# Shaping a nanobody against a DUF192 domain protein

## The starting design

The starting design was a 118-residue nanobody (VHH) that lay against a largely loop-built face of its target, a DUF192 domain-containing protein from the bacterial candidate phyla.

Target sequence: MATALAFWGHTFIPATPAVDIGRVHIPVEIARDDASLQKGLSGRVSLDPEKGMLFVFPKPDIYPFWMPDMYFPIDIIWINSGYVVDITADVPNDFDPHNPKFYAPKTPVQYVLEVNAGFARTQNINIGDKAVLRI

Starting nanobody sequence: EVQLVESGGGLVQPGGSLRLSCTASGMISGFNMMGWYRQAPGNQRELAATIQSNGDIIYADSVKGRFTISRDKNTVYLQMNSLKPEDTAVYYCHLARQVTPAIGQQYWGQGTQVTVSS

Co-folded model of the target and the binder:
Amino acid sequence: MATALAFWGHTFIPATPAVDIGRVHIPVEIARDDASLQKGLSGRVSLDPEKGMLFVFPKPDIYPFWMPDMYFPIDIIWINSGYVVDITADVPNDFDPHNPKFYAPKTPVQYVLEVNAGFARTQNINIGDKAVLRI
Amino acid sequence: EVQLVESGGGLVQPGGSLRLSCTASGMISGFNMMGWYRQAPGNQRELAATIQSNGDIIYADSVKGRFTISRDKNTVYLQMNSLKPEDTAVYYCHLARQVTPAIGQQYWGQGTQVTVSS
Repeated sequence: MATALAFWGHTFIPATPAVDIGRVHIPVEIARDDASLQKGLSGRVSLDPEKGMLFVFPKPDIYPFWMPDMYFPIDIIWINSGYVVDITADVPNDFDPHNPKFYAPKTPVQYVLEVNAGFARTQNINIGDKAVLRI
Repeated sequence: EVQLVESGGGLVQPGGSLRLSCTASGMISGFNMMGWYRQAPGNQRELAATIQSNGDIIYADSVKGRFTISRDKNTVYLQMNSLKPEDTAVYYCHLARQVTPAIGQQYWGQGTQVTVSS
């Protein structure tokens, strides 16, 4: 819930974090500290169809993701330098804890956006699209 | 501490072959993902090939049909055939293992130069 703060003729409303990819506006939860980066969407029953989780890393790298305790499939949208540089679509929520599959971008990224599976296709999000971070 | 020992690079003529290897030393075992990324001068590091512990393999389109990745325990290999000048790059071994939820622990080699030139 956003709280509005007003100071002498100015209204200050804290911005809800979002990622704009082309004309698509995607409100996000931010994963930036060690605990949230490690937790991600694990254990979450569902994700609002129009929302995502944005992972914010301190530097571009090839970050290997895996899907422990996921209850729904996702798309992973890999973002660097203001652009979508890779997309891993339809990552299933079934994993084998003895042989977990890892997902990594083809080139270094500093930001990773997780959304419900099919979101990138439905919204026509493609590699090369401009991604503006409102964080 | 994990140390990665890479070998097999060098100078080769177009159409030639090289075999890269990378062995993880130390007390750590059980890498879930092993692979090779490469970096040509002036470019960013990019995927060449990865292999998962379950046997799944991904190749970059530019190397598909010419490169073959394989693994044996803590060693990953990249057989590179029909090499082209465009394959000239520093090749980095990339290993990842499950340690914590969501994001794996990763390790990089120091890089080995591959030069394809007549």

Residues are numbered sequentially along each chain, without an antibody numbering scheme. All structures and changes in binding described here were computed from modelled interfaces, and none was measured.

The binder's third complementarity-determining loop, CDR3, ran alongside target residues 61 to 66, making backbone hydrogen bonds to Pro64 and Trp66 and resting its Ile103 against the target's Leu37, Phe57 and Phe65. CDR1 and CDR2 gathered around the target's Asn99, Lys101 and Phe102, while the framework met target Ile62 and the stretch from Pro105 to Pro108.

Each variant was made from, and compared with, the best design up to that point, called the reference.

## CDR3 beside the target's Pro64

Gln106Asn shortened a CDR3 side chain that hydrogen-bonded to the target's Asp61 and Ile62 backbone and packed on its Pro64. The swap was computed to be unfavorable. Asn106 kept only the bond to Ile62, although the binder's Trp108 picked up a bond to Asp61. An amide one methylene shorter probably could not span the same partners.

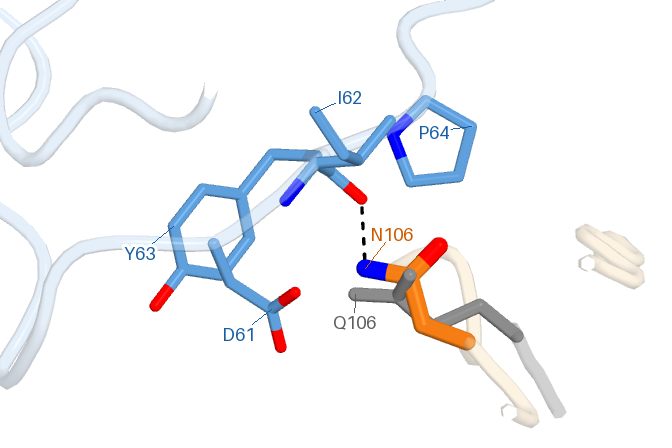
Gln106Asn beside target Asp61, Ile62, Tyr63 and Pro64, with the old side chain in gray, the new one in orange and target residues in blue. Here and below, any dashes link polar atoms that lie close in one sampled model; the discussion ignores those that don't recur across predictions.

Gly104Ala added a methyl group where CDR3 made a backbone-to-backbone hydrogen bond with the target's Pro64. The result was a predicted loss. Ala104 packed on target Pro64 and Phe102, but the backbone bond disappeared, as did the bond from binder Gln106 to target Asp61. In this setting, the extra packing apparently did not repay the lost hydrogen bonds.

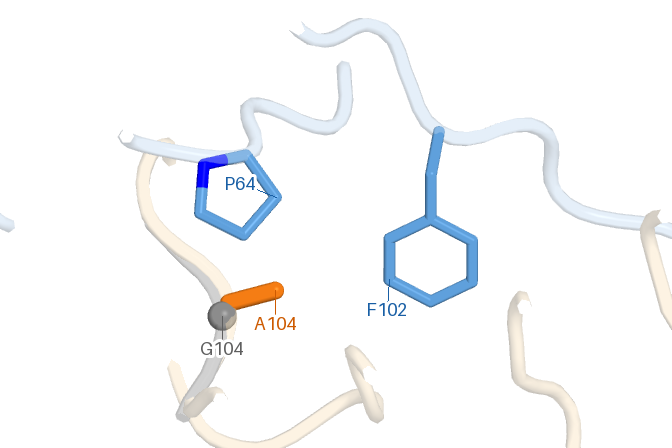
Gly104Ala with target Pro64 and Phe102.

## Around the target's Lys101 and Phe102

In CDR1, Asn32Leu replaced a polar residue that packed on the target's Phe102. A large predicted loss followed, and the variant could not be placed reliably on the target. Leucine might seem a natural partner for an aromatic ring, but the asparagine may have helped hold CDR1 in shape. No dependable contacts were available to settle the matter.

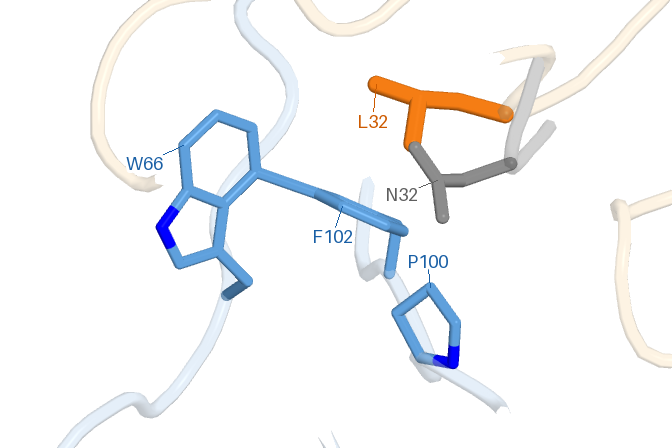
Asn32Leu near target Trp66, Pro100 and Phe102.

Asp56Ser removed a CDR2 carboxylate that formed a salt bridge with the target's Lys101. This was computed to be unfavorable. Ser56 made no lasting contact with the target, suggesting that the negative charge had been useful beside the lysine.

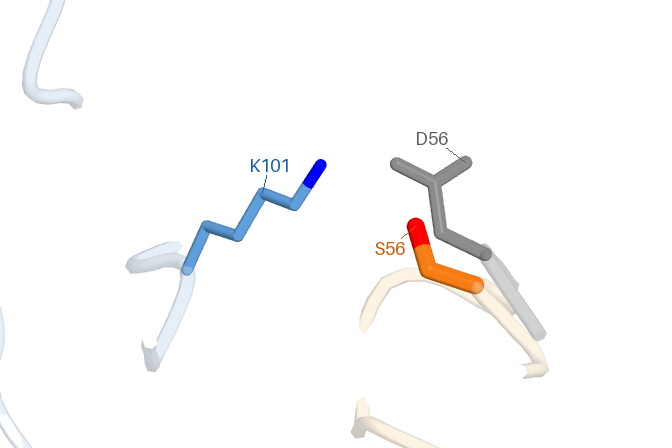
Asp56Ser with target Lys101.

Gln98Trp enlarged a CDR3 residue that packed on the target's Trp66 and Phe102. The variant showed a predicted loss. Trp98 kept both contacts and reached target Pro100, but binder Ala102 lost its backbone bond to Trp66, and binder Ile103 came away from Phe65. The bulky ring probably displaced the rest of the loop.

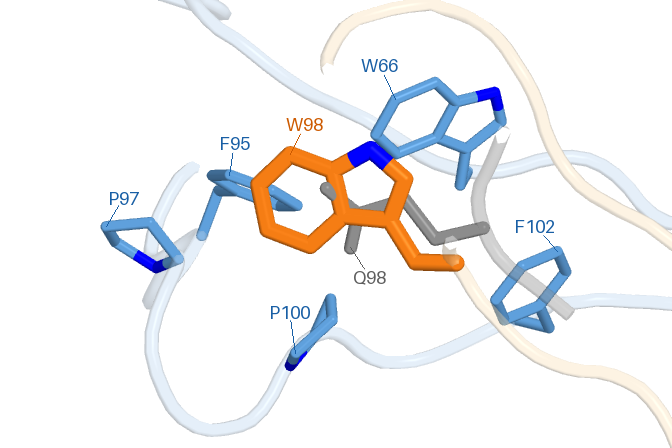
Gln98Trp among target Trp66, Phe95, Pro97, Pro100 and Phe102.

## Across the three loops

Met33Lys/Asp56Gly/Ile103Met changed one residue in each CDR. Met33 had packed on target Phe102, Asp56 had paired with Lys101, and Ile103 had rested on Leu37, Phe57 and Phe65. The combination was computed to be strongly unfavorable, and no trustworthy binding arrangement emerged. It put a charge at a hydrophobic contact, removed a salt bridge and reshaped a nonpolar anchor, so the blame could not be assigned to one swap.

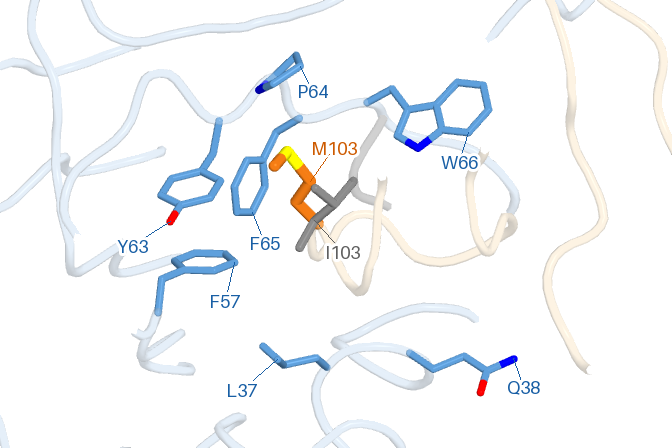
Ile103Met with target Leu37, Gln38, Phe57 and Tyr63 through Trp66.

Gln52Lys/Ala102Leu/Gly104Phe altered three residues that hydrogen-bonded to the target's backbone: Gln52 to Phe102, Ala102 to Trp66 and Gly104 to Pro64. Gln52 also packed on target Lys101 and Phe102, and Ala102 on Gln38. The predicted loss was large, with the binder's position again uncertain. Repulsion from target Lys101 and crowding along CDR3 were both plausible causes, but neither was isolated. The starting design remained the reference.

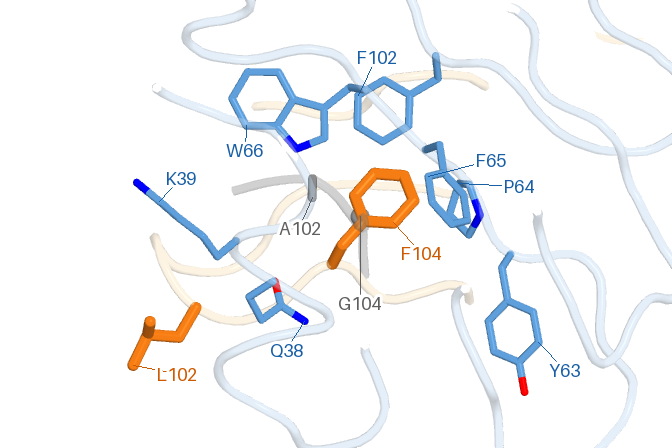
Ala102Leu and Gly104Phe, laid onto the reference's pose, with target Gln38, Lys39, Tyr63 through Trp66 and Phe102.

## The margins of the interface

Ile58Glu changed a CDR2 residue that had no consistent contact with the target. The swap brought a predicted gain. Glu58 formed a salt bridge with the target's Lys106, which no longer packed against binder Tyr37. Elsewhere, binder Phe31 met target Trp66, and binder Trp108 bonded to Asp61. The new charge pair was the likeliest source of the gain, and this variant became the reference.

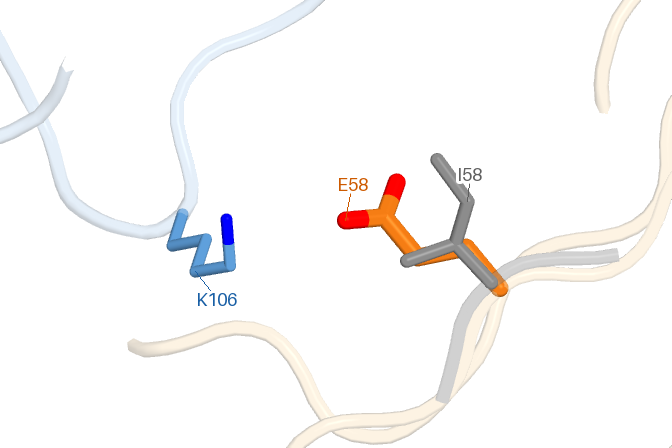
Ile58Glu with target Lys106.

Phe31Lys replaced a CDR1 ring that, in this reference, packed on the target's Trp66, Pro100 and Phe102. It was computed to be unfavorable. Lys31 retained only Pro100, and hydrogen bonds from binder Tyr37 and Asn54 were lost. A flexible, charged chain was probably a poorer cover for this nonpolar patch.

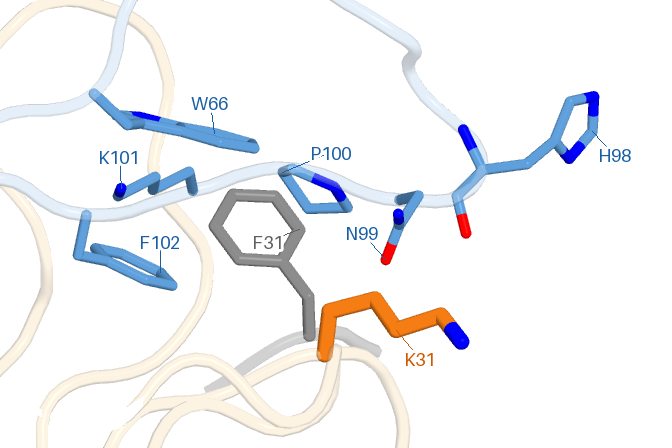
Phe31Lys with target Trp66 and His98 through Phe102.

Arg97Glu reversed the charge of a CDR3 residue that only grazed the target's Phe102. Predicted binding was essentially unchanged. Glu97 was just as peripheral, and its charge seemed to matter little without a partner on the target. The reference kept its arginine.

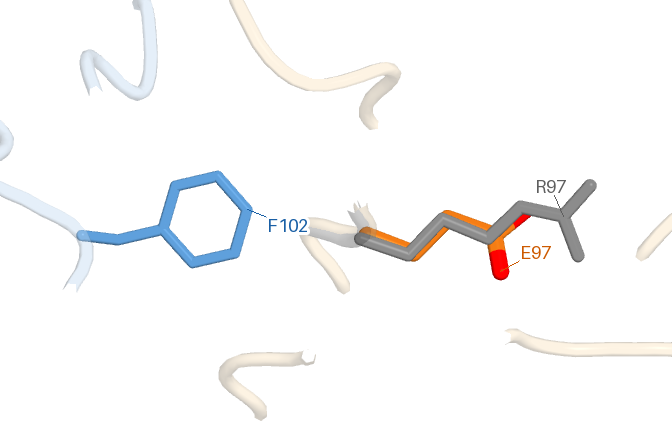
Arg97Glu with target Phe102.

## The tip of CDR3 and its neighbors

Pro101Gly removed a rigid ring from the tip of CDR3, where it had brushed the target's Gln38, Trp66 and Pro68. The swap was computed to be favorable. Gly101 made a backbone hydrogen bond to Trp66, while binder Thr100 gave one up. The adjacent Ala102 gained backbone bonds to target Gln38 and packed on Pro68. Glycine has the amide hydrogen that proline lacks and far more freedom, which probably let the tip settle against the target. It was carried forward alongside Glu58.

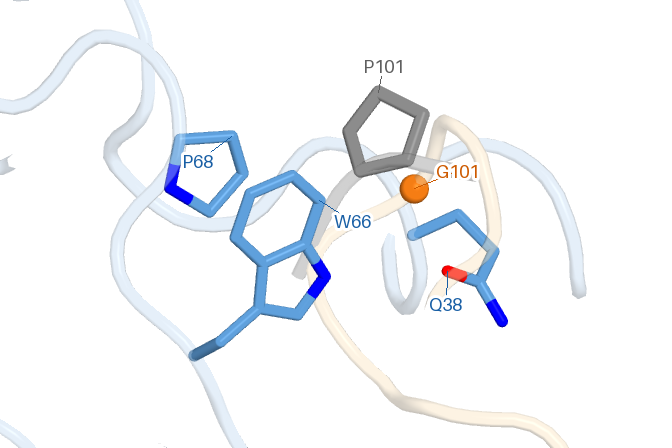
Pro101Gly with target Gln38, Trp66 and Pro68.

Asn54Asp/Ala102Arg/Gly104Ala came next. In the reference, Asn54 hydrogen-bonded to target Asn99, Ala102 made backbone bonds to Gln38 and Trp66 and packed on Pro68, and Gly104 bonded to the Pro64 backbone. Together the swaps gave a predicted gain and a new reference.

Asp54 kept its bond to Asn99 and added a salt bridge to target Lys101. Arg102 preserved the backbone bonds, packed on target Gln38, Pro68 and Met70, and formed a salt bridge with Glu114. Ala104 packed on target Pro64 and Phe102, this time without losing its backbone bond. The new charge pairs were a plausible explanation, though no swap could be credited separately. Gly104Ala alone had been unfavorable earlier, so it may have been accommodated by the altered loop or simply outweighed.

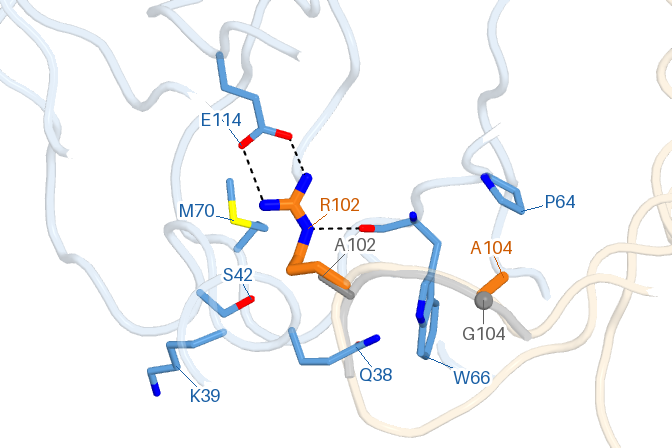
Ala102Arg and Gly104Ala with target Gln38, Lys39, Ser42, Pro64, Trp66, Met70 and Glu114.

Arg102Tyr exchanged the side chain that paired with the target's Glu114 and lay against Gln38, Pro68 and Met70. The outcome was a predicted loss. Tyr102 kept the backbone bonds and packed widely, against target Gln38 through Ser42, Phe55, Phe65, Met67 and Met70, but offered Glu114 a neutral hydrogen bond in place of the salt bridge. Charge complementarity seemed to count for more here than broad packing.

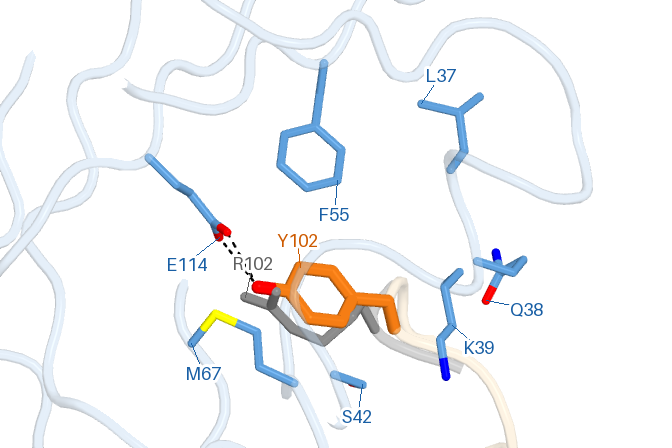
Arg102Tyr with target Leu37, Gln38, Lys39, Ser42, Phe55, Met67 and Glu114.

Gln98Met/Gly101Asp/Arg102Asp altered the binder's packing on target Trp66 and Phe102, the glycine bonded to Trp66, and the arginine paired with Glu114. This variant was computed to be strongly unfavorable. Met98 added contact with target Pro100 and Asp101 bonded to Gln38, but Asp102 traded the salt bridge and side-chain packing for a hydrogen bond to Ser42. Binder Ile103 also lost a backbone bond to Gln38. Acidic residues near target Glu114 were a likely liability, although the swaps were not separated.

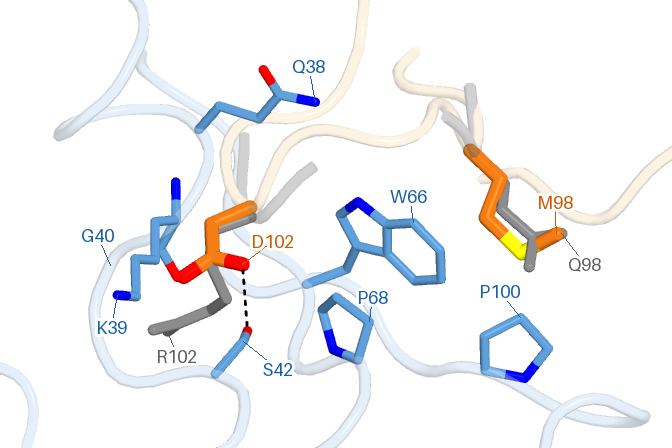
Arg102Asp and Gln98Met with target Gln38, Lys39, Gly40, Ser42, Trp66, Pro68 and Pro100.

Phe31Asn/Gln52Glu/Arg102Gly touched all three loops. Phe31 now packed on target His98 and Pro100, Gln52 lay against Lys101 and bonded to the Phe102 backbone, and Arg102 reached Glu114. A large predicted loss resulted. Asn31 touched only Pro100, Glu52 kept the glutamine's contacts and added packing on Phe102 without forming a salt bridge, and Gly102 retained only backbone bonds. Stripping away the ring and the arginine probably both contributed, in keeping with the single swaps at those positions.

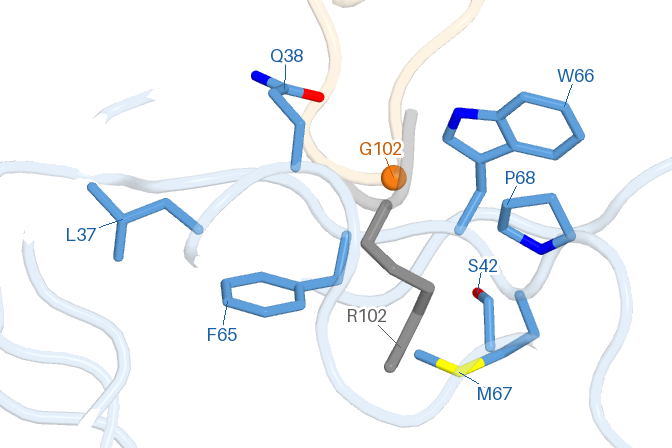
Arg102Gly with target Leu37, Gln38, Ser42 and Phe65 through Pro68.

## The complex as a whole

The best design overall carried Asn54Asp/Ile58Glu/Pro101Gly/Ala102Arg/Gly104Ala. It showed a large predicted gain over the starting design, and its interface was modelled with confidence.

Final nanobody sequence: EVQLVESGGGLVQPGGSLRLSCTASGMISGFNMMGWYRQAPGNQRELAATIQSDGDIEYADSVKGRFTISRDKNTVYLQMNSLKPEDTAVYYCHLARQVTGRIAQQYWGQGTQVTVSS

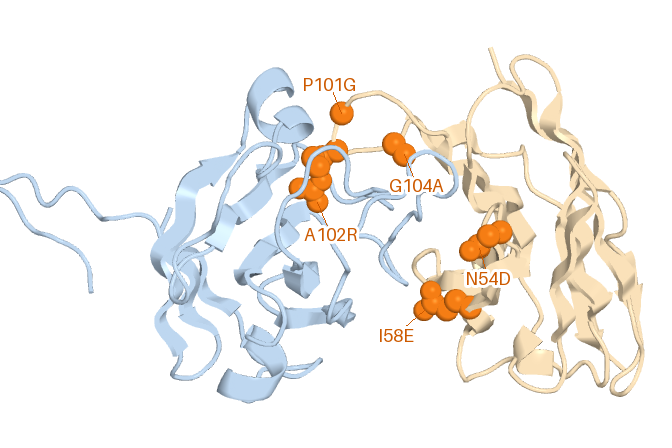
The whole final complex, with the target in pale blue, the binder in pale orange and side chains that differ from the start as orange spheres.

## What the predictions favor

The predictions favor a CDR3 whose backbone bonds to the target's Gln38, Pro64 and Trp66. That fit goes with glycine at binder position 101, a small residue at 104, and glutamine at 106 to reach target Asp61. Binder Ile103 supplies the hydrophobic contact with target Leu37, Phe57 and Phe65, though it was never varied alone.

Around this core, they favor matched charges: arginine at binder position 102 for target Glu114, aspartate at 56, and possibly 54, for Lys101, and glutamate at 58 for Lys106. Near the target's Pro100 and Phe102, the binder is expected to do best keeping aromatic Phe31 and polar Asn32, while position 97 tolerates either charge.

The changes to avoid are leucine at binder position 32, tryptophan at 98, a shorter side chain at 106, and removal of the charges at 56 or 102. On this target, extra packing is not predicted to pay when it costs a backbone hydrogen bond or a salt bridge.